# Shaping a minibinder against a Caballeronia cupin

The target was a cupin from Caballeronia.

Target sequence: MVKLFRLSLRLMLSGVLLGSITPNQASAQDAAVAAPKAEQKVLLDNDKVRVVDNRFEPGTELENASRGYRVARALKGGTLIRIYANGKKETIEWKTGEVKYLEPSDPFKLRNVGKTEVVVYVVNLK

Starting binder: MSIEEKMIKKSVEFFQKHPEIFANDNDDTLEYIAFRIMYKIYKKNPDISDKQFLYYVEEVYDILKELREEYKEYLKELNQ

In silico complex, binder last:
Amino acid sequence: MVKLFRLSLRLMLSGVLLGSITPNQASAQDAAVAAPKAEQKVLLDNDKVRVVDNRFEPGTELENASRGYRVARALKGGTLIRIYANGKKETIEWKTGEVKYLEPSDPFKLRNVGKTEVVVYVVNLK
Amino acid sequence: MSIEEKMIKKSVEFFQKHPEIFANDNDDTLEYIAFRIMYKIYKKNPDISDKQFLYYVEEVYDILKELREEYKEYLKELNQ
Repeated sequence: MVKLFRLSLRLMLSGVLLGSITPNQASAQDAAVAAPKAEQKVLLDNDKVRVVDNRFEPGTELENASRGYRVARALKGGTLIRIYANGKKETIEWKTGEVKYLEPSDPFKLRNVGKTEVVVYVVNLK
Repeated sequence: MSIEEKMIKKSVEFFQKHPEIFANDNDDTLEYIAFRIMYKIYKKNPDISDKQFLYYVEEVYDILKELREEYKEYLKELNQ
């Protein structure tokens, strides 16, 4: 399949099908190609803890942020990825009901790469 | 049309509309586009399991990366 696909693509680019390519120099890669924002709701914030509800519709992401020590539980499990500033990625699987203790790391964005909503309850330790 | 044929068709359609995206290296952008393409296919084919969906997104991502590599090679040939 890959060989056949590459051959078909080369034929398209060699001009047989090039007339069907309609380049658009408008910023199509701006809004259409950026993941939308996931929802974070602060439930409690005192001098000991900051408790949040992170709700990820499919394809949404939380912005890049530093994280400290925290305990998290998946209220609705699924597959998230961490995206670090250097482009490194880490797949994080959550089973519904699963609890994880998470340590500080370099800042990352967090994206829902699955087809269903993911909800993670997080207790950040101050 | 099979799911695999739909993945290829929609990837080529996206390339034809937005070839500028394929002229540079931006893996995160292509990965997100792969998700969007597969999510559209999923909405019309809701029997796809979670495991299959993740696998198919990776396949679409591979297709988009192949499109990028071939397009970049084509552009190099134009510059001689």

All structures here, and every verdict on whether a change helped, hurt or spared binding, were computed rather than measured.

## Around the target's Lys115 and Val33

The first step was Phe53Val, in the binder's fourth helix, where the ring had rested against the target's Gly114 and Lys115. Swapped into the starting design, it impaired predicted binding. Valine made no lasting contact, and the binder shifted, trading several interactions for others. The shorter side chain probably could not reach the surface that the ring had covered.

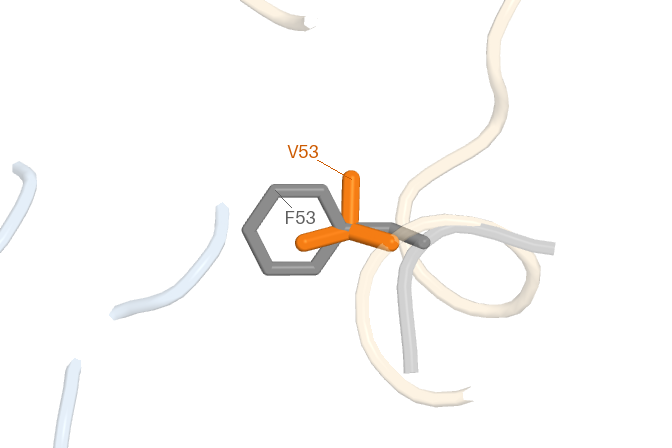
Phe53Val with the old binder laid onto the new pose, in the usual colours of gray for the old side chain, orange for the new and blue for target residues, though none is near enough to appear here. These views use one predicted model apiece and draw its polar contacts as dashes; a bond that most other predictions lack is treated as absent in the text.

Tyr39Ile, in the third helix, replaced a ring lying against the target's Pro58 and Lys115. Following this change, the target was predicted to be bound far worse than by the incumbent, the best design so far. The binder could not be placed reliably. A compact, branched side chain may have been unable to span proline and lysine as tyrosine had.

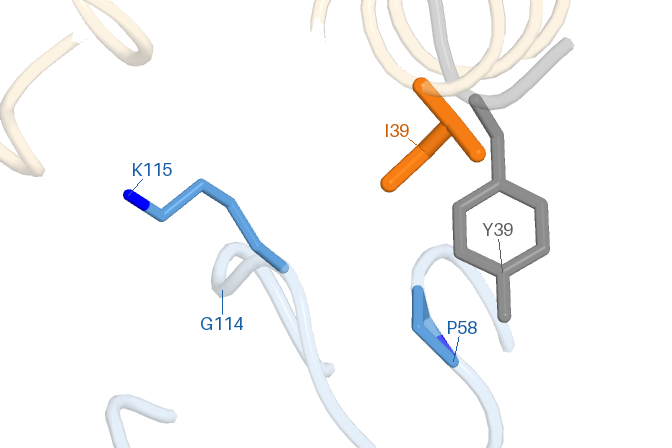
Tyr39Ile beside the target's Pro58, Gly114 and Lys115.

Next came Ile21Val with Arg36Leu. In the second helix, Ile21 had grazed the target's Val33, while Arg36, in the third, had hydrogen-bonded to the backbone of the target's Ala32. The pair left predicted binding about as it was, and the incumbent stayed. Val21 had no regular partner and Leu36 only brushed Val33, suggesting that the arginine's hydrogen bond was dispensable here.

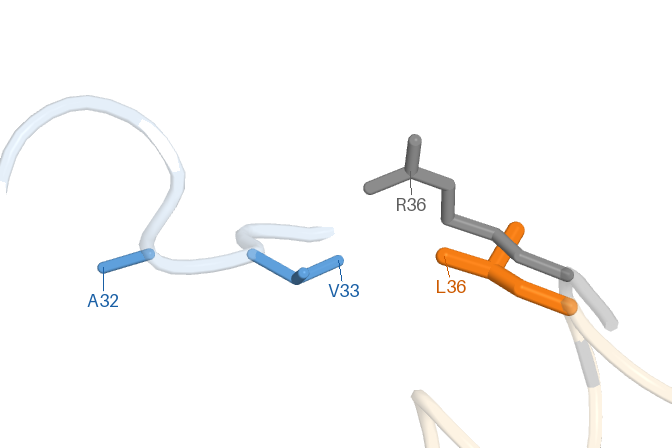
Arg36Leu beside the target's Ala32 and Val33.

Asp28Gln and Arg36Met removed both that bond to Ala32 and the binder's salt bridges from Asp28 to the target's Lys89, Lys109 and Arg111. Calculations indicated that they strongly disfavored complex formation, leaving no trustworthy arrangement. Since leucine had been tolerated at 36, the likelier cause was the loss of a negative charge facing a basic cluster.

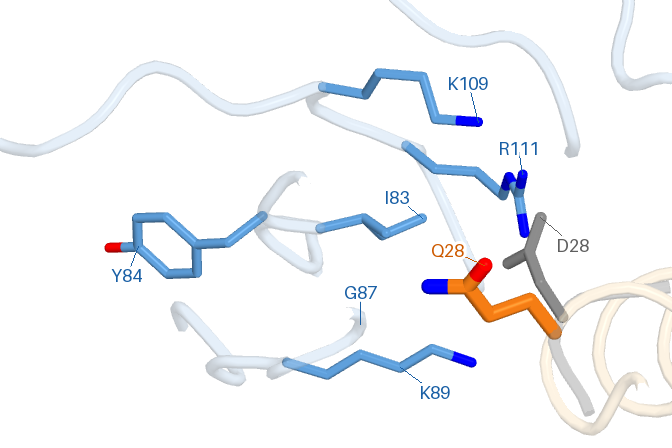
Asp28Gln laid onto the earlier design's pose, near the target's Lys89, Lys109 and Arg111.

## The target's loops and N-terminal helices

The following step combined Phe35Trp and Glu66Gln. The binder's Phe35 had covered the target's Pro58, Gly59 and Val113, and Glu66 had touched Phe5 and formed a salt bridge with Arg6. The computed verdict was improvement, and this design became the incumbent. Trp35 kept the ring's contacts and added a hydrogen bond to the backbone of Gly114, which phenylalanine, lacking a ring NH, could not offer. Gln66 stayed against Phe5 and Arg6 without the salt bridge, and Asp28 lost its bridge to Lys89. The new hydrogen bond was a plausible source of the gain, though neither change was tested alone.

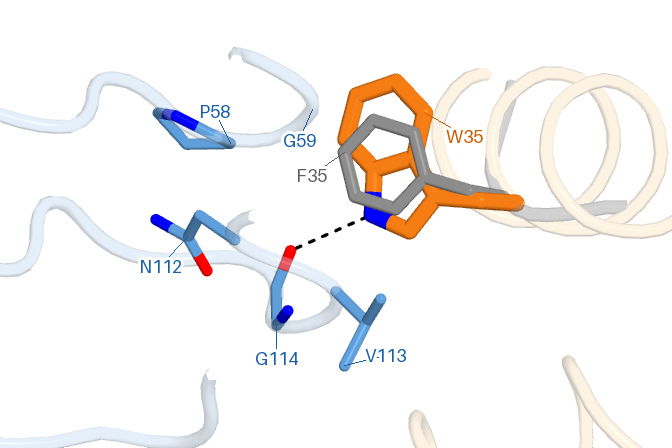
Phe35Trp among the target's Pro58, Gly59, Val113 and Gly114.

Tyr42Trp enlarged a third-helix ring that leaned on the target's Lys115. With it, the complex was predicted to form less readily. Trp42 still met Lys115, and Trp35 even gained a hydrogen bond to the backbone of the target's Val113, so the contacts did not explain the decline.

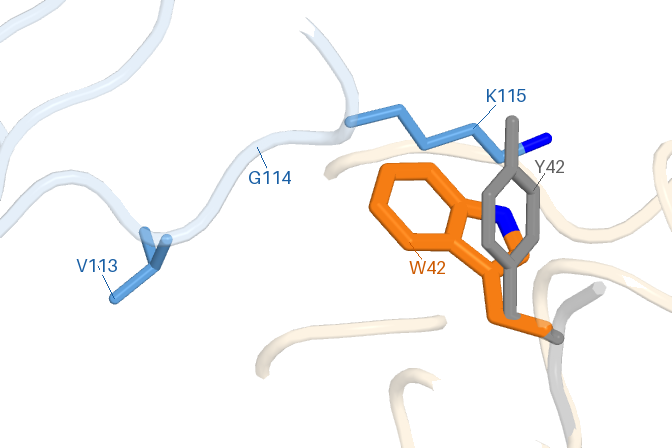
Tyr42Trp near the target's Val113, Gly114 and Lys115, with the old binder laid onto the new pose.

Phe15Ile came with Arg36Phe. In the binder's first helix, Phe15 had nestled against the target's Leu13 and Leu18, while Arg36 still bonded to Ala32. Swapped into the incumbent, the pair impaired modelled binding. Neither new residue held a contact, and despite gains elsewhere, Tyr42 let go of the target's Lys115 and Phe53 of Gly114. Losing an aromatic ring from a leucine-rich surface may have contributed.

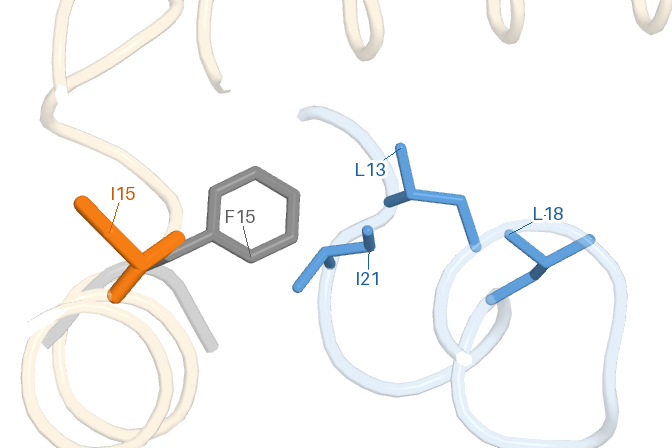
Phe15Ile facing the target's Leu13, Leu18 and Ile21.

Tyr32Met and Asp50Glu altered a ring lying along the target's loop from Val33 to Pro36 and an acid paired with its Lys115. Following these changes, the target was expected to be bound far worse, and no dependable complex emerged. Methionine lacks a broad, flat face, and glutamate holds its charge farther out. Either could have spoiled the fit.

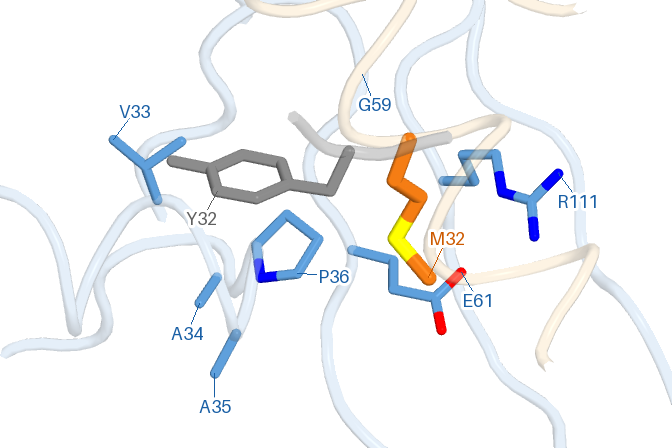
Tyr32Met beside the target's Val33, Ala34, Ala35 and Pro36.

Glu20Lys was paired with the reversion Trp35Phe. The binder's Glu20 had touched the target's Gln25, and Trp35 had supplied the hydrogen bond to Gly114. Together the changes weakened predicted binding. Lys20 only skimmed the target's Pro23, Asn24 and Gln29, while Phe35 kept the nonpolar contacts but lost the bond. That fitted a useful role for tryptophan, although the charge reversal at 20 could also have been responsible.

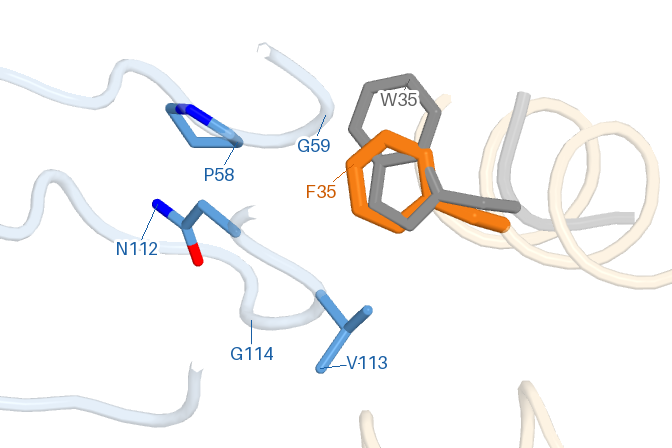
Trp35Phe among the target's Pro58, Gly59, Val113 and Gly114.

In Glu20Met with Glu70Ser, the binder gave up that same Gln25 contact and a fourth-helix glutamate that lay against the target's Leu9 and formed a salt bridge with Arg10. Calculations indicated that this disfavored complex formation. Met20 met the target's Pro23 and bonded through its backbone to Asp30, Ser70 touched Leu13, and Arg36 lost its bond to Ala32. The new contacts apparently did not repay the lost ones, including the charge pairing.

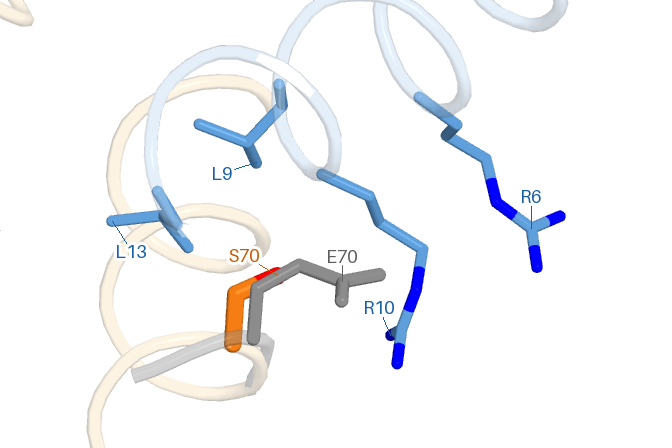
Glu70Ser beside the target's Arg6, Leu9, Arg10 and Leu13.

## The target's strands and the Gly114 loop

Phe53Tyr added a hydroxyl to the binder's ring against the target's Gly114 and Lys115. The predicted verdict was severe impairment, with no credible placement of the binder. Taken with the valine result, this suggested a site that needed the ring's reach but had no room or partner for a polar tip.

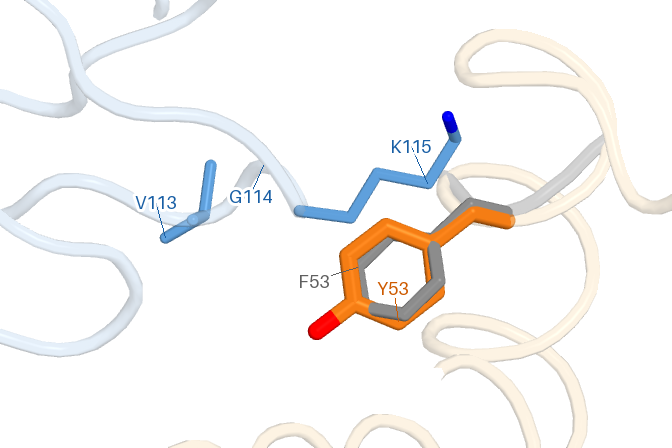
Phe53Tyr laid onto the earlier design's pose, near the target's Val113, Gly114 and Lys115.

The next step joined Glu31Tyr to Tyr42Trp. In the third helix, Glu31 had formed a salt bridge with the target's Lys89, and Tyr42 had leaned on Lys115. The complex was predicted to form more readily, and both changes entered the incumbent. Tyr31 lay against the target's Ile81 and Lys89, Trp42 stayed on Lys115, and Trp35 again bonded to Val113. Because Tyr42Trp alone had fared worse in the same background, the gain pointed to Tyr31, alone or in concert with it. Covering an isoleucine and a lysine's hydrocarbon stem seemed to be worth more than the salt bridge.

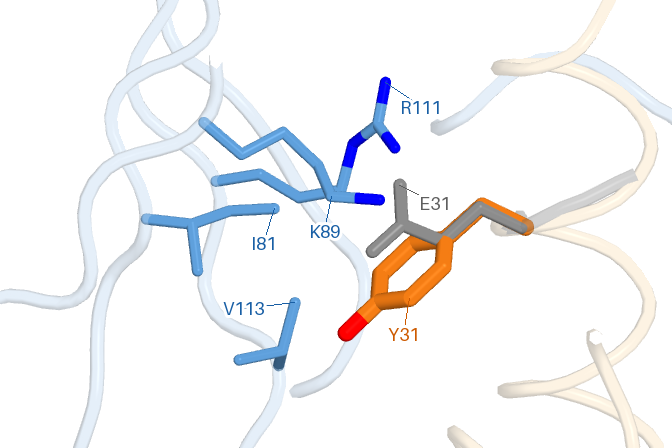
Glu31Tyr beside the target's Ile81, Lys89, Arg111 and Val113.

Asp28Tyr and Tyr39Glu traded an acid for a ring and a ring for an acid. Asp28 had paired with the target's Lys109 and Arg111, despite the like charge of Glu61 nearby, and Tyr39 had spanned Pro58 and Lys115. Swapped into the incumbent, the changes sharply impaired predicted binding and left the binder's position uncertain. Both sites had figured in earlier large losses, so either could have been to blame.

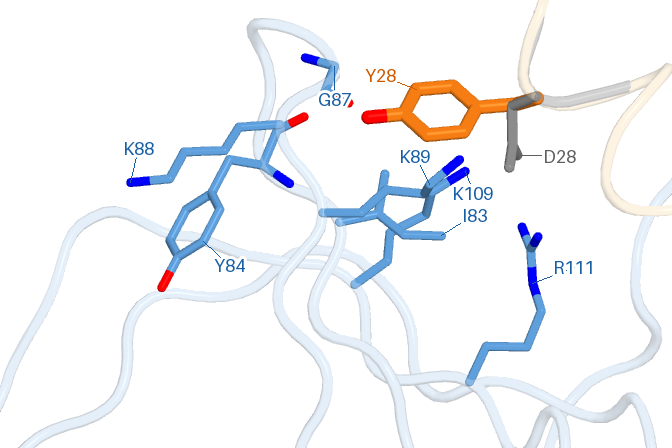
Asp28Tyr laid onto the earlier design's pose, near the target's Lys89, Lys109 and Arg111.

Ile21Thr and Phe53Ile changed the binder residues touching the target's Val33 and its Gly114 and Lys115, respectively. Afterwards the target was predicted to be bound far worse, with no convincing complex. Isoleucine, like valine, probably could not stand in for the flat ring at 53, though a polar threonine near Val33 may have added to the cost.

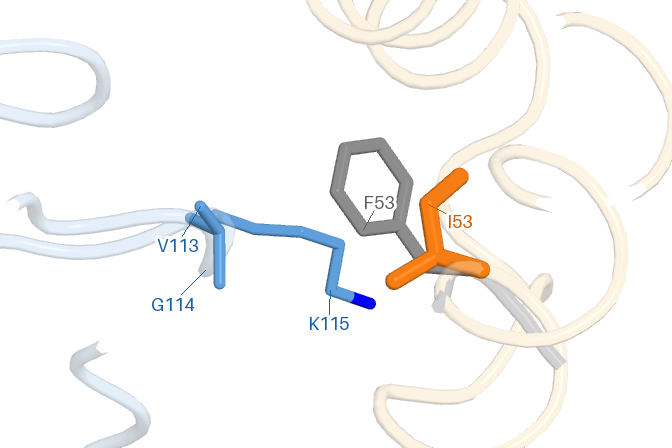
Phe53Ile laid onto the earlier design's pose, near the target's Val113, Gly114 and Lys115.

## Along the binder's loop and long helices

Asp25Ala changed a binder loop residue with no regular target contact. It left predicted binding about the same and was not kept. Alanine found no partner either, and although the binder's Val12 slipped off the target's Met12, this loop side chain appeared to matter little.

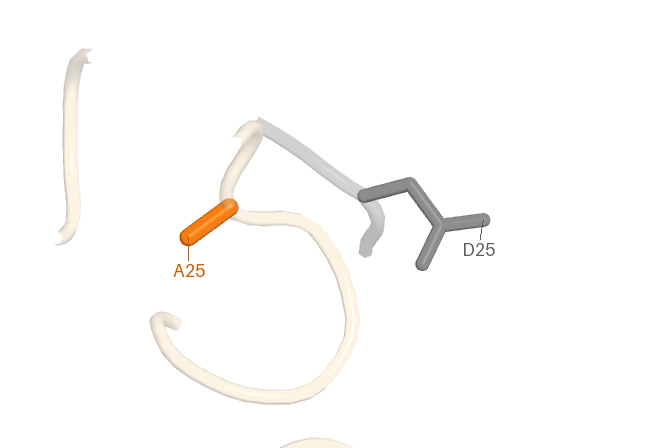
Asp25Ala with the old binder laid onto the new pose and no target residue near enough to draw.

Ile33Arg came with Gln66Asn. The binder's Ile33 had rested on the target's Val33, and Gln66 on Arg6 and Leu9. Calculations indicated that the pair strongly disfavored complex formation. Arg33 merely brushed the target's Asp30, Ala31 and Val33, and Asn66 hardly reached Arg6 and Leu9. The binder's Arg36 also lost its bond to Ala32. Putting a charge on a nonpolar patch while shortening another side chain probably loosened both regions.

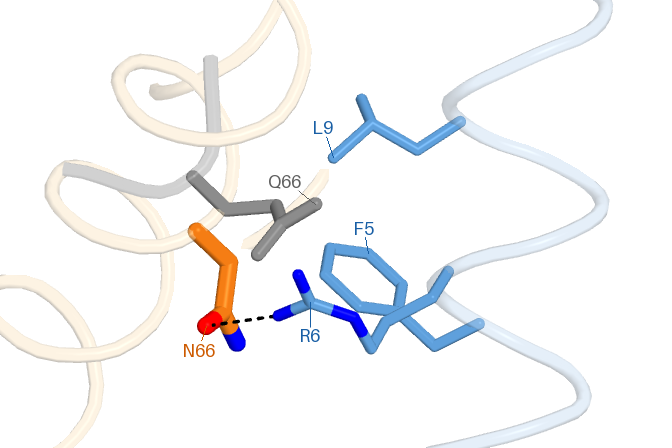
Gln66Asn beside the target's Phe5, Arg6 and Leu9.

Trp35Val and Tyr74Phe replaced the ring that covered the target's Pro58, Gly59 and Val113 and bonded to its backbone, along with a tyrosine touching its Leu17. The computed verdict was severe impairment, and the binder had no reliable position. Valine offers neither tryptophan's area nor a side-chain hydrogen-bond donor, making it a likelier culprit than the missing hydroxyl at 74.

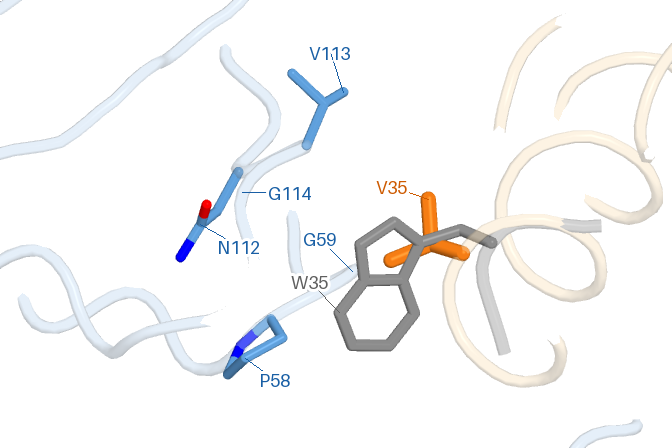
Trp35Val among the target's Pro58, Gly59, Val113 and Gly114.

Val57Ile lengthened a fourth-helix side chain that had made no lasting contact with the target. With it, the complex was predicted to form more readily, and the change was kept. Ile57 just reached the target's Val113. Elsewhere, the binder's Phe15 gained contact with Met12, Glu70 with Arg6 and Tyr74 with Leu13, while Val12 left Met12 and Glu70 left Leu13. The extra carbon may have filled a small gap or settled the helices, but so light a touch did not fully explain the gain.

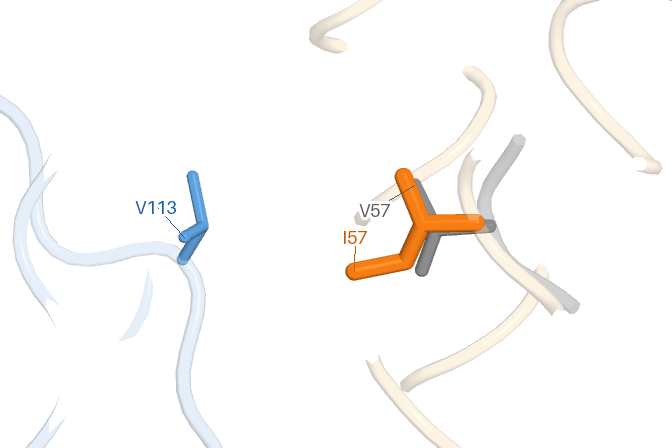
Val57Ile beside the target's Val113.

## What this target wants

The best design carried Glu31Tyr, Phe35Trp, Tyr42Trp, Val57Ile and Glu66Gln. It was predicted to bind far better than the start, with a confidently modelled interface.

Final binder: MSIEEKMIKKSVEFFQKHPEIFANDNDDTLYYIAWRIMYKIWKKNPDISDKQFLYYIEEVYDILKQLREEYKEYLKELNQ

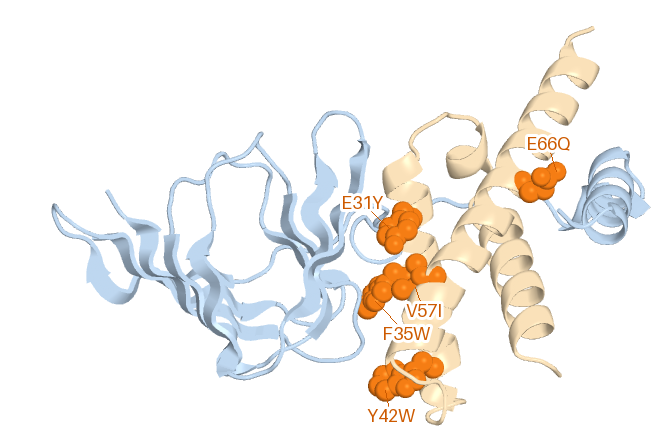
The final complex, with the target pale blue, the binder pale orange and the side chains that differ from the start as orange spheres.

The predictions favored aromatic side chains around the target's Pro58 and its loop from Val113 to Lys115. That meant tryptophan at binder position 35, able to bond to the backbone, tyrosine at 39 and phenylalanine at 53, with isoleucine nearby at 57. Tyr31 suited the target's Ile81 and Lys89, whereas Trp42 showed no benefit alone.

On evidence from paired changes, they also favored keeping the binder's acids opposite basic target residues: Asp28 at Lys109 and Arg111, Asp50 at Lys115, and Glu70 at Arg6 and Arg10. Similar evidence supported the binder's Tyr32 and Ile33 near the target's Val33 loop, and Phe15 against its hydrophobic N-terminal stretch. Binder position 25 tolerated alanine, and 36 tolerated leucine.

The changes to avoid, by these predictions, were branched aliphatic side chains in place of the rings at 35, 39 and 53, a hydroxyl on the ring at 53, and probably loss of the charge at 28 or a new charge at 33.